The target was a bacterial DUF1488 domain-containing protein, or possibly one domain of it, with the sequence: MYCEAIHCADTRTIRFAIYPDGLDGPRITAHISEAALRGLEDAPLHDDADLAEACEAHFDCIEAKALERYREAPSRPILLEAEDLSACALPH

The starting design was a 65-residue minibinder with the sequence: SLEKKIRKLEHLIKVLIKKLKDNKEALKKAGGEEEAAIIEEIFNLQEIIPVFIEKLEKKKAELAQ

The site on the target combined an N-terminal stretch, Met1 to Ile6, with the strand residues Arg15 and Thr29, the loop residues Tyr19, Leu23, Asp24, Gly25 and Arg27, and the helical residue Glu56. It thus offered nonpolar side chains interspersed with charges of both signs. The binder laid its first helix against target Tyr2 and the loop around Leu23, while its second ran from target Arg27 and Arg15 past Ile6 and Glu4 to Glu56.

All structures and binding outcomes described here were predicted by computation, and none came from an assay. Each mutant was made from, and compared with, the baseline, meaning the best design up to that point.

The first mutant carried p.Ala37Glu, at a second-helix position with no stable contact with the target. The substitution was predicted to be harmless but brought no advantage, and it was not kept. Glu37 found no partner either, which probably explained the indifference, although binder Lys59 now rested against target Tyr2.

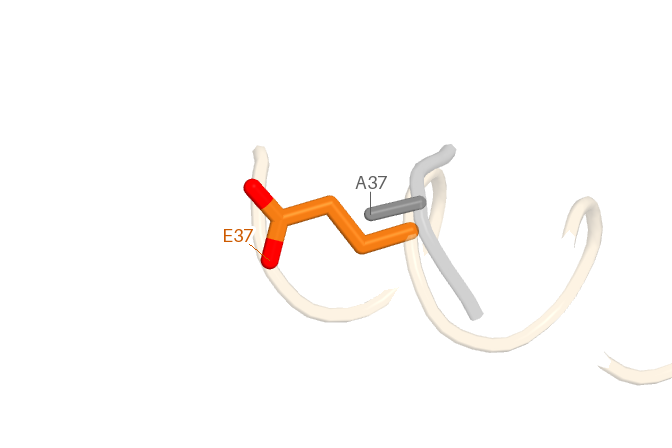
The p.Ala37Glu substitution, with the old side chain gray and the new one orange; target residues, blue in the close-ups, were too distant to be drawn here. Only one of the repeated predictions is pictured each time, with dashes for its possible hydrogen bonds; only those that persist from model to model count as bonds in the text.

The substitution p.Lys19Arg altered a first-helix lysine that lay against target Tyr19 and Arg27 and hydrogen-bonded to the backbone of target Leu23 and Gly25. Computed binding went down. Arginine preserved the backbone bonds and the contact with Arg27, but not that with Tyr19. Since the charge was unchanged, the loop seemed to prefer the slimmer shape of lysine.

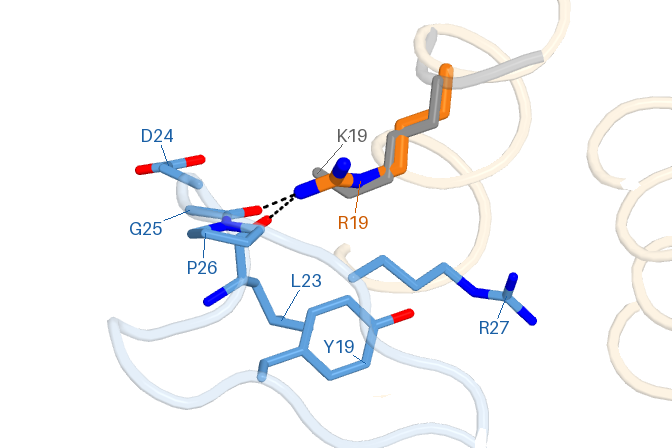
The p.Lys19Arg substitution beside target Tyr19, Leu23, Gly25 and Arg27.

The next mutant combined p.Leu9Phe, p.Asn44Asp and p.Lys55Val. In the baseline, Leu9 touched target Tyr2, Asn44 lay against and hydrogen-bonded to target Arg15, and Lys55 formed a salt bridge with target Glu56. The result was a large predicted loss. Asp44 made salt bridges with target Arg15 and Arg27 and a hydrogen bond to target Thr29, and binder His11 reached Tyr2, but Phe9 and Val55 held no lasting contacts. The new pairings apparently could not offset what was given up, though no single substitution could be blamed.

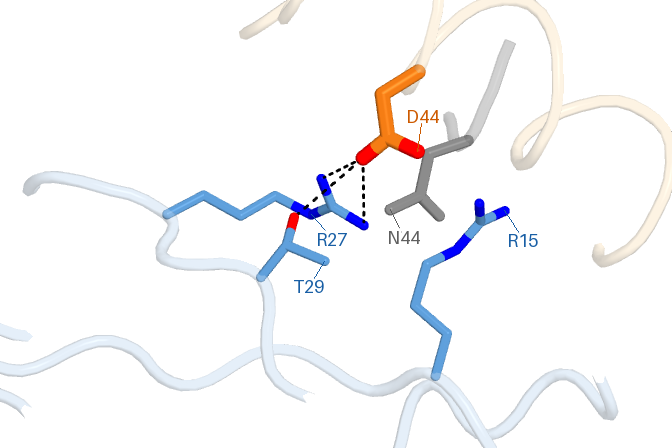
The p.Asn44Asp substitution with target Arg15, Arg27 and Thr29.

In another mutant, p.Asn44Asp was joined by p.Lys19Asn and p.Leu45Glu. This changed the asparagine on target Arg15, the lysine bonded to the target loop, and a leucine lying against target Arg27. Together they were predicted to be very damaging. The binder could not be placed reliably, so no new contacts could be read. Asparagine may have been too short to do the work of Lys19, and glutamate a poor replacement for a nonpolar surface.

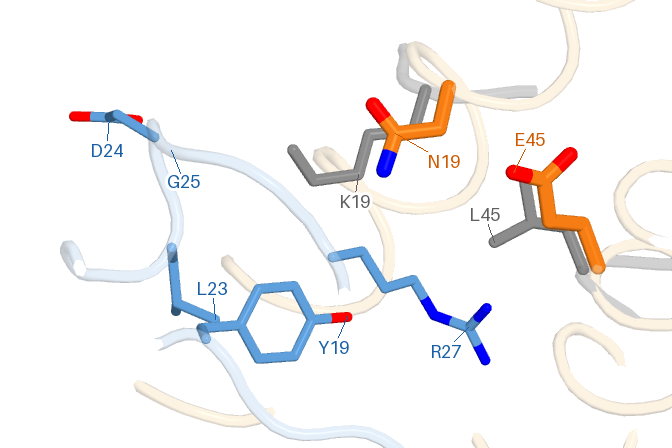
The p.Lys19Asn and p.Leu45Glu substitutions with target Tyr19, Leu23, Gly25 and Arg27.

The set p.Lys8Thr, p.Lys55Ile and p.Lys59Arg replaced Lys8 and Lys59, which only grazed target Tyr2, and Lys55, the partner of target Glu56. Computed binding went down sharply. Thr8 still brushed Tyr2, whereas Ile55 and Arg59 made no persistent contact. The missing salt bridge was the most evident candidate for the cause, since isoleucine cannot pair with a carboxylate.

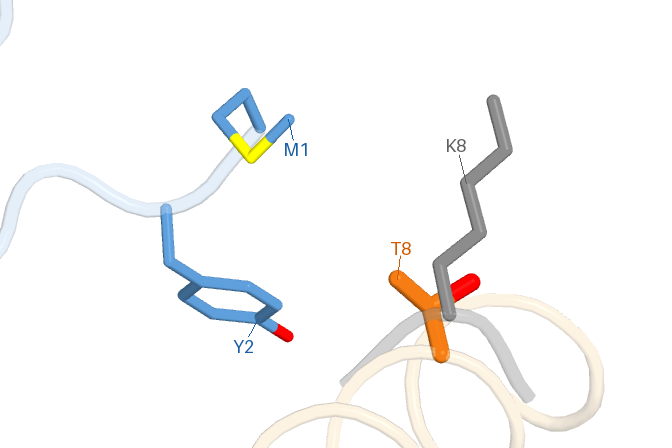
The p.Lys8Thr substitution near target Met1 and Tyr2.

With p.Lys8Ala, p.Lys19Phe and p.Asn44His, the residues exchanged were those that skimmed target Tyr2, bonded to the target loop and engaged target Arg15, respectively. A large predicted loss followed, and no dependable arrangement of the complex emerged. A phenylalanine side chain cannot donate hydrogen bonds to a backbone, which plausibly contributed, but its effect could not be separated from the others.

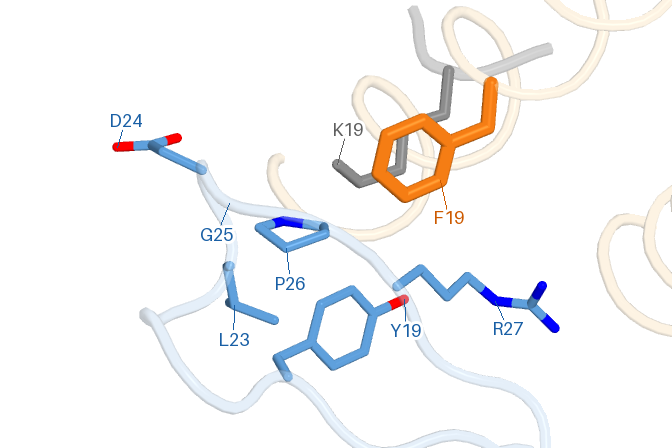
The p.Lys19Phe substitution with target Tyr19 and the loop from Leu23 to Arg27.

A further mutant carried p.Val15Tyr, p.Leu45Gln and p.Glu47Tyr. Val15 had touched target Leu23, Leu45 had lain along target Arg27, and Glu47 had formed a salt bridge with target Arg15. The combination was predicted to be very harmful. Its position on the target was too uncertain to assign contacts, but crowding at position 15, added polarity at 45 and removal of the charge at 47 were all possible causes.

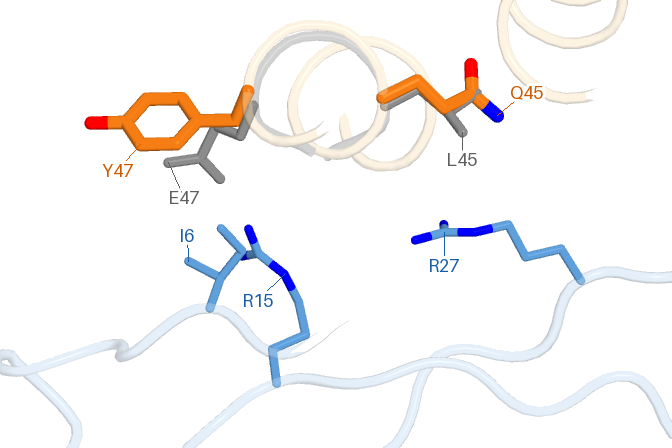
The p.Glu47Tyr and p.Leu45Gln substitutions with target Ile6, Arg15 and Arg27, the mutant being superimposed on the baseline's pose.

The single substitution p.Ile48Met changed a second-helix residue seated on target Glu4 and Ile6. It gave a predicted loss. Methionine touched the same residues, and binder Phe52 added a contact with target Cys3, so the contacts did not explain the result. A flexible chain may have cost more to hold in place than the compact, branched isoleucine.

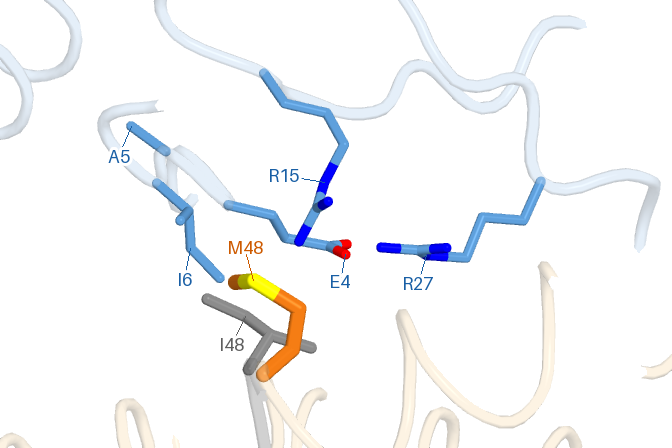
The p.Ile48Met substitution among target Glu4, Ala5, Ile6, Arg15 and Arg27.

Near the start of the first helix, p.Lys5Glu replaced a residue joined to target Tyr2 by a backbone hydrogen bond. Computed binding went up, and this mutant replaced the starting design as the baseline. Glu5 made the same bond, leaving no visible explanation at the interface. A negative charge near a helix N terminus can be stabilizing, and here it may also have eased repulsion within a lysine-rich segment.

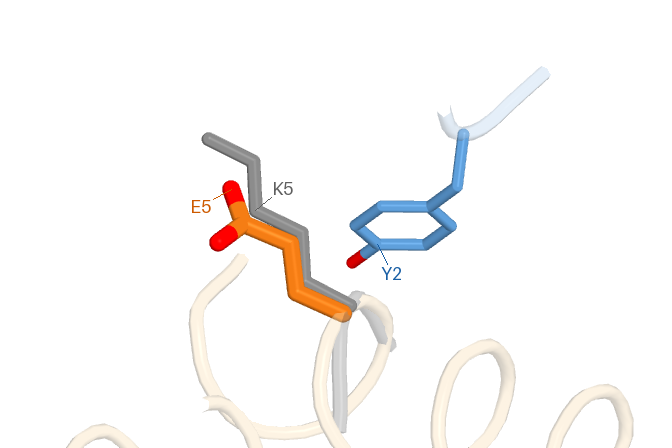
The p.Lys5Glu substitution beside target Tyr2.

On the Glu5 background, p.Leu16Val, p.Glu47Leu and p.Phe52Glu were introduced together. Leu16 had lightly touched target Glu4, Tyr19 and Arg27; Glu47 had met target Ile6 and paired with Arg15; Phe52 had covered target Tyr2 and Glu4. The mutant was predicted to be harmful. All the new side chains made only glancing contacts, and binder Asn44 lost the hydrogen bonds to target Arg27 and Thr29 that it had in this baseline. Binder Leu12 reached Glu4 and binder Lys55 bonded to the backbone of target Cys3, but these seemed poor compensation for a salt bridge and an aromatic ring.

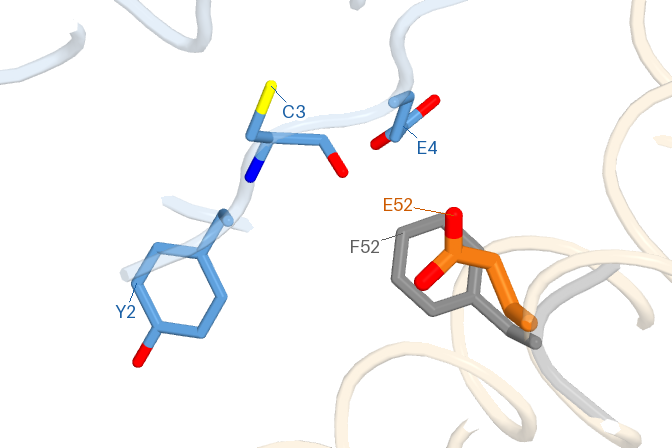
The p.Phe52Glu substitution with target Tyr2, Cys3 and Glu4.

The substitution p.Glu41Asp removed one methylene group from the binder's salt-bridge partner for target Arg27. The predicted loss was large. Asp41 still paired with Arg27, while binder Asn44 lost its hydrogen bond to target Thr29. These modest differences hardly accounted for the size of the effect; perhaps the shorter acid maintained its bridge only at the expense of the surrounding geometry.

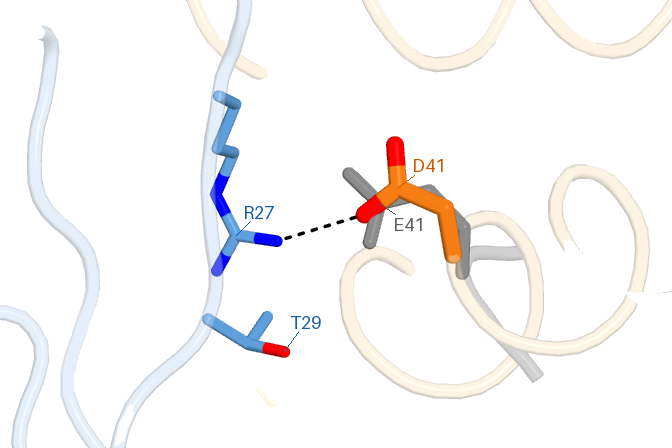
The p.Glu41Asp substitution with target Arg27 and Thr29.

In p.Lys55His, the lysine paired with target Glu56 was changed on its own. This was predicted to be damaging. His55 had no stable partner, and binder Asn44 no longer bonded to target Arg27 or Thr29. Histidine is shorter than lysine and mostly uncharged at neutral pH, so the position appeared to need a long cation, consistent with the earlier mutants containing valine or isoleucine there.

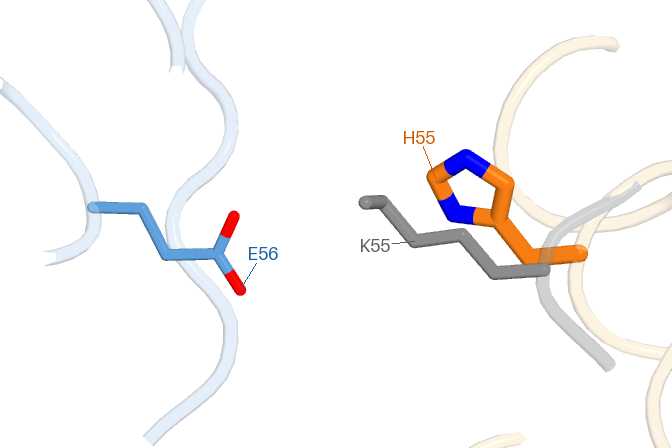
The p.Lys55His substitution with target Glu56.

Another mutant brought together p.Glu5Val, p.Val15Phe and p.Phe52Tyr. Glu5 had made the backbone bond to target Tyr2, Val15 had touched target Leu23, and Phe52 had rested on target Tyr2 and Glu4. Computed binding went down steeply. Phe15 reached target Tyr19 as well as Leu23, Tyr52 hydrogen-bonded to target Glu56 and the Ala5 backbone, and binder Leu12 met Glu4. However, positions 5 and 52 both let go of Tyr2, binder Lys19 left target Arg27, and binder Asn44 lost its bonds to target Arg27 and Thr29. The larger side chains may have won their contacts by shifting the binder away from better ones.

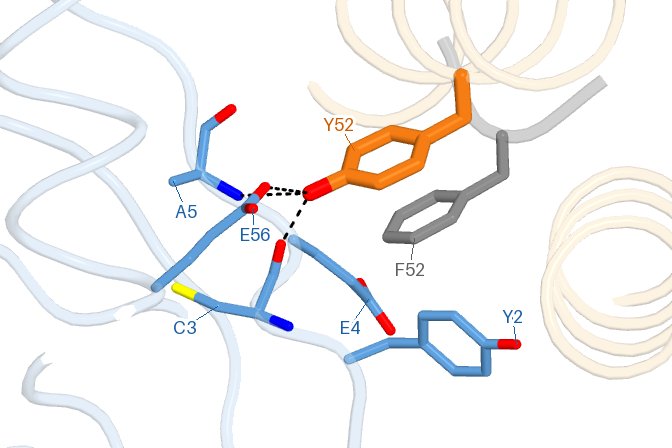
The p.Phe52Tyr substitution with target Tyr2, Cys3, Glu4, Ala5 and Glu56.

The substitutions p.Val15His, p.Leu16His and p.Ile48Thr made three aliphatic positions more polar. Val15 had contacted target Leu23, Leu16 had grazed target Glu4, Tyr19 and Arg27, and Ile48 had sat on target Glu4 and Ile6. They were predicted to be severely damaging, and the modelled binder had no well-defined placement. Loss of nonpolar packing, against the target or between the helices, was a reasonable inference.

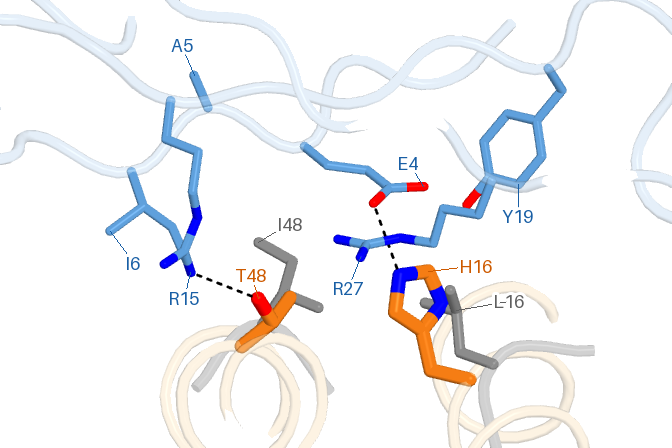
The p.Ile48Thr and p.Leu16His substitutions with target Glu4, Ile6, Arg15, Tyr19 and Arg27.

With p.Glu47Asp, a shorter acid replaced the glutamate that touched target Ile6 and paired with target Arg15. The change was predicted to be tolerated, with computed binding about level, and the baseline stood. Asp47 retained both interactions. Unlike position 41, this position seemed to leave some latitude in side-chain length.

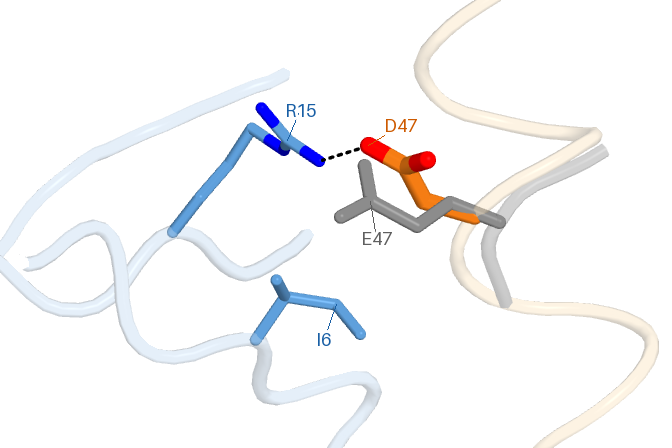
The p.Glu47Asp substitution with target Ile6 and Arg15.

The substitution p.Ile48Tyr put an aromatic ring in place of the isoleucine on target Glu4 and Ile6. It produced a large predicted loss. Tyr48 kept those contacts and added a hydrogen bond to target Arg15, but binder Asn44 lost its packing against Arg15 and its bond to target Thr29, and binder Glu5 lost its bond to target Tyr2. Taken with the methionine mutant, this suggested a space suited to a compact, branched residue, where a ring disturbed the wider interface.

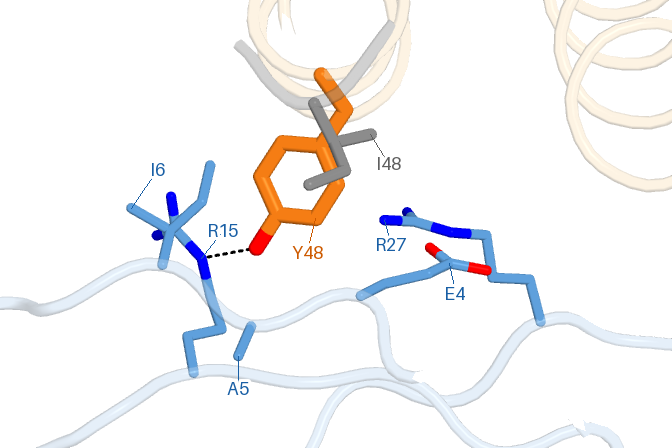
The p.Ile48Tyr substitution among target Glu4, Ala5, Ile6, Arg15 and Arg27.

The mutant carrying p.Leu12His, p.Lys18Arg and p.Glu40Met changed a leucine that lay against target Tyr2 and two residues with no lasting target contact. It was predicted to be advantageous and became the baseline. His12 stayed on Tyr2, reached target Leu23 and hydrogen-bonded to target Glu4. Binder Leu16 also settled against Glu4, while binder Asn44 lost its bond to target Thr29. Arg18 and Met40 remained unengaged, so histidine, able both to pack and to bond, was the likeliest contributor, although it was never tested alone.

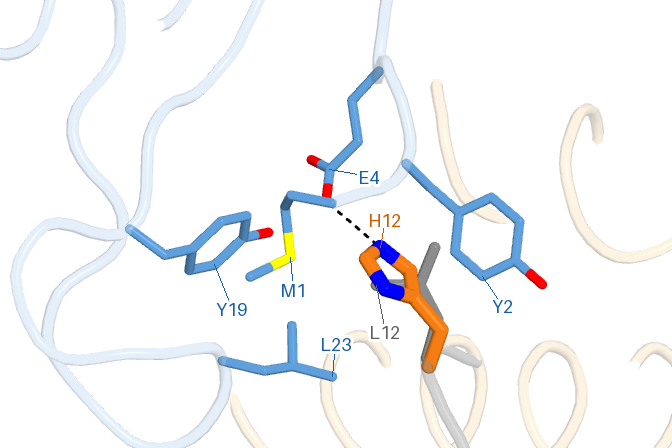
The p.Leu12His substitution with target Met1, Tyr2, Glu4, Tyr19 and Leu23.

This mutant was the best design overall, carrying p.Lys5Glu, p.Leu12His, p.Lys18Arg and p.Glu40Met for a large predicted gain over the start. Its sequence was: SLEKEIRKLEHHIKVLIRKLKDNKEALKKAGGEEEAAIIMEIFNLQEIIPVFIEKLEKKKAELAQ

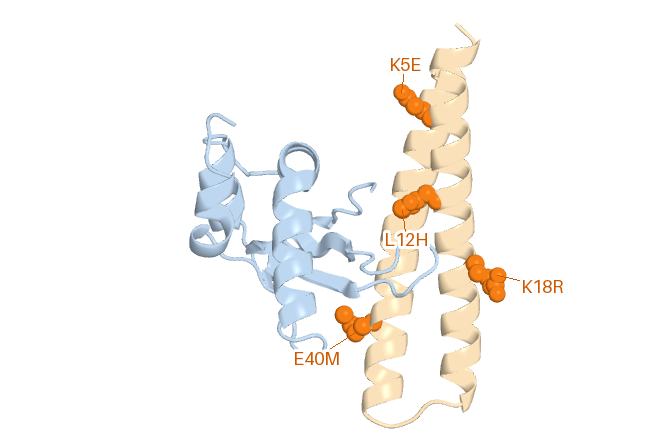
The final complex, with the target pale blue, the binder pale orange and the side chains that differed from the start shown as orange spheres.

The predictions favored a binder that covered the target's N-terminal stretch and loop with closely fitted side chains and met its charges with partners of suitable length. In the confidently modelled final interface, binder Lys8, Leu9, His12 and Phe52 gathered around target Tyr2, with His12 also offering a polar group to target Glu4. Aliphatic binder residues supplied further packing: Val15 on target Leu23, Leu16 on Glu4, Leu45 on Arg27, and the compact Ile48 on Glu4 and Ile6. Among the binder's polar positions, the favored pattern was lysine at 19 for the target loop backbone, glutamate at 41 for target Arg27, asparagine at 44 and either acid at 47 for target Arg15, and lysine at 55 for target Glu56. Glutamate was preferred to lysine at 5.

The clearest things to avoid, each predicted from a single substitution, were arginine at 19, a shorter acid at 41, a flexible or bulky residue at 48, and histidine in place of the charge at 55. Combined substitutions argued less directly against making the aliphatic positions polar or replacing Phe52. Added hydrogen bonds and salt bridges brought no predicted gain in mutants that also surrendered established contacts with target Tyr2.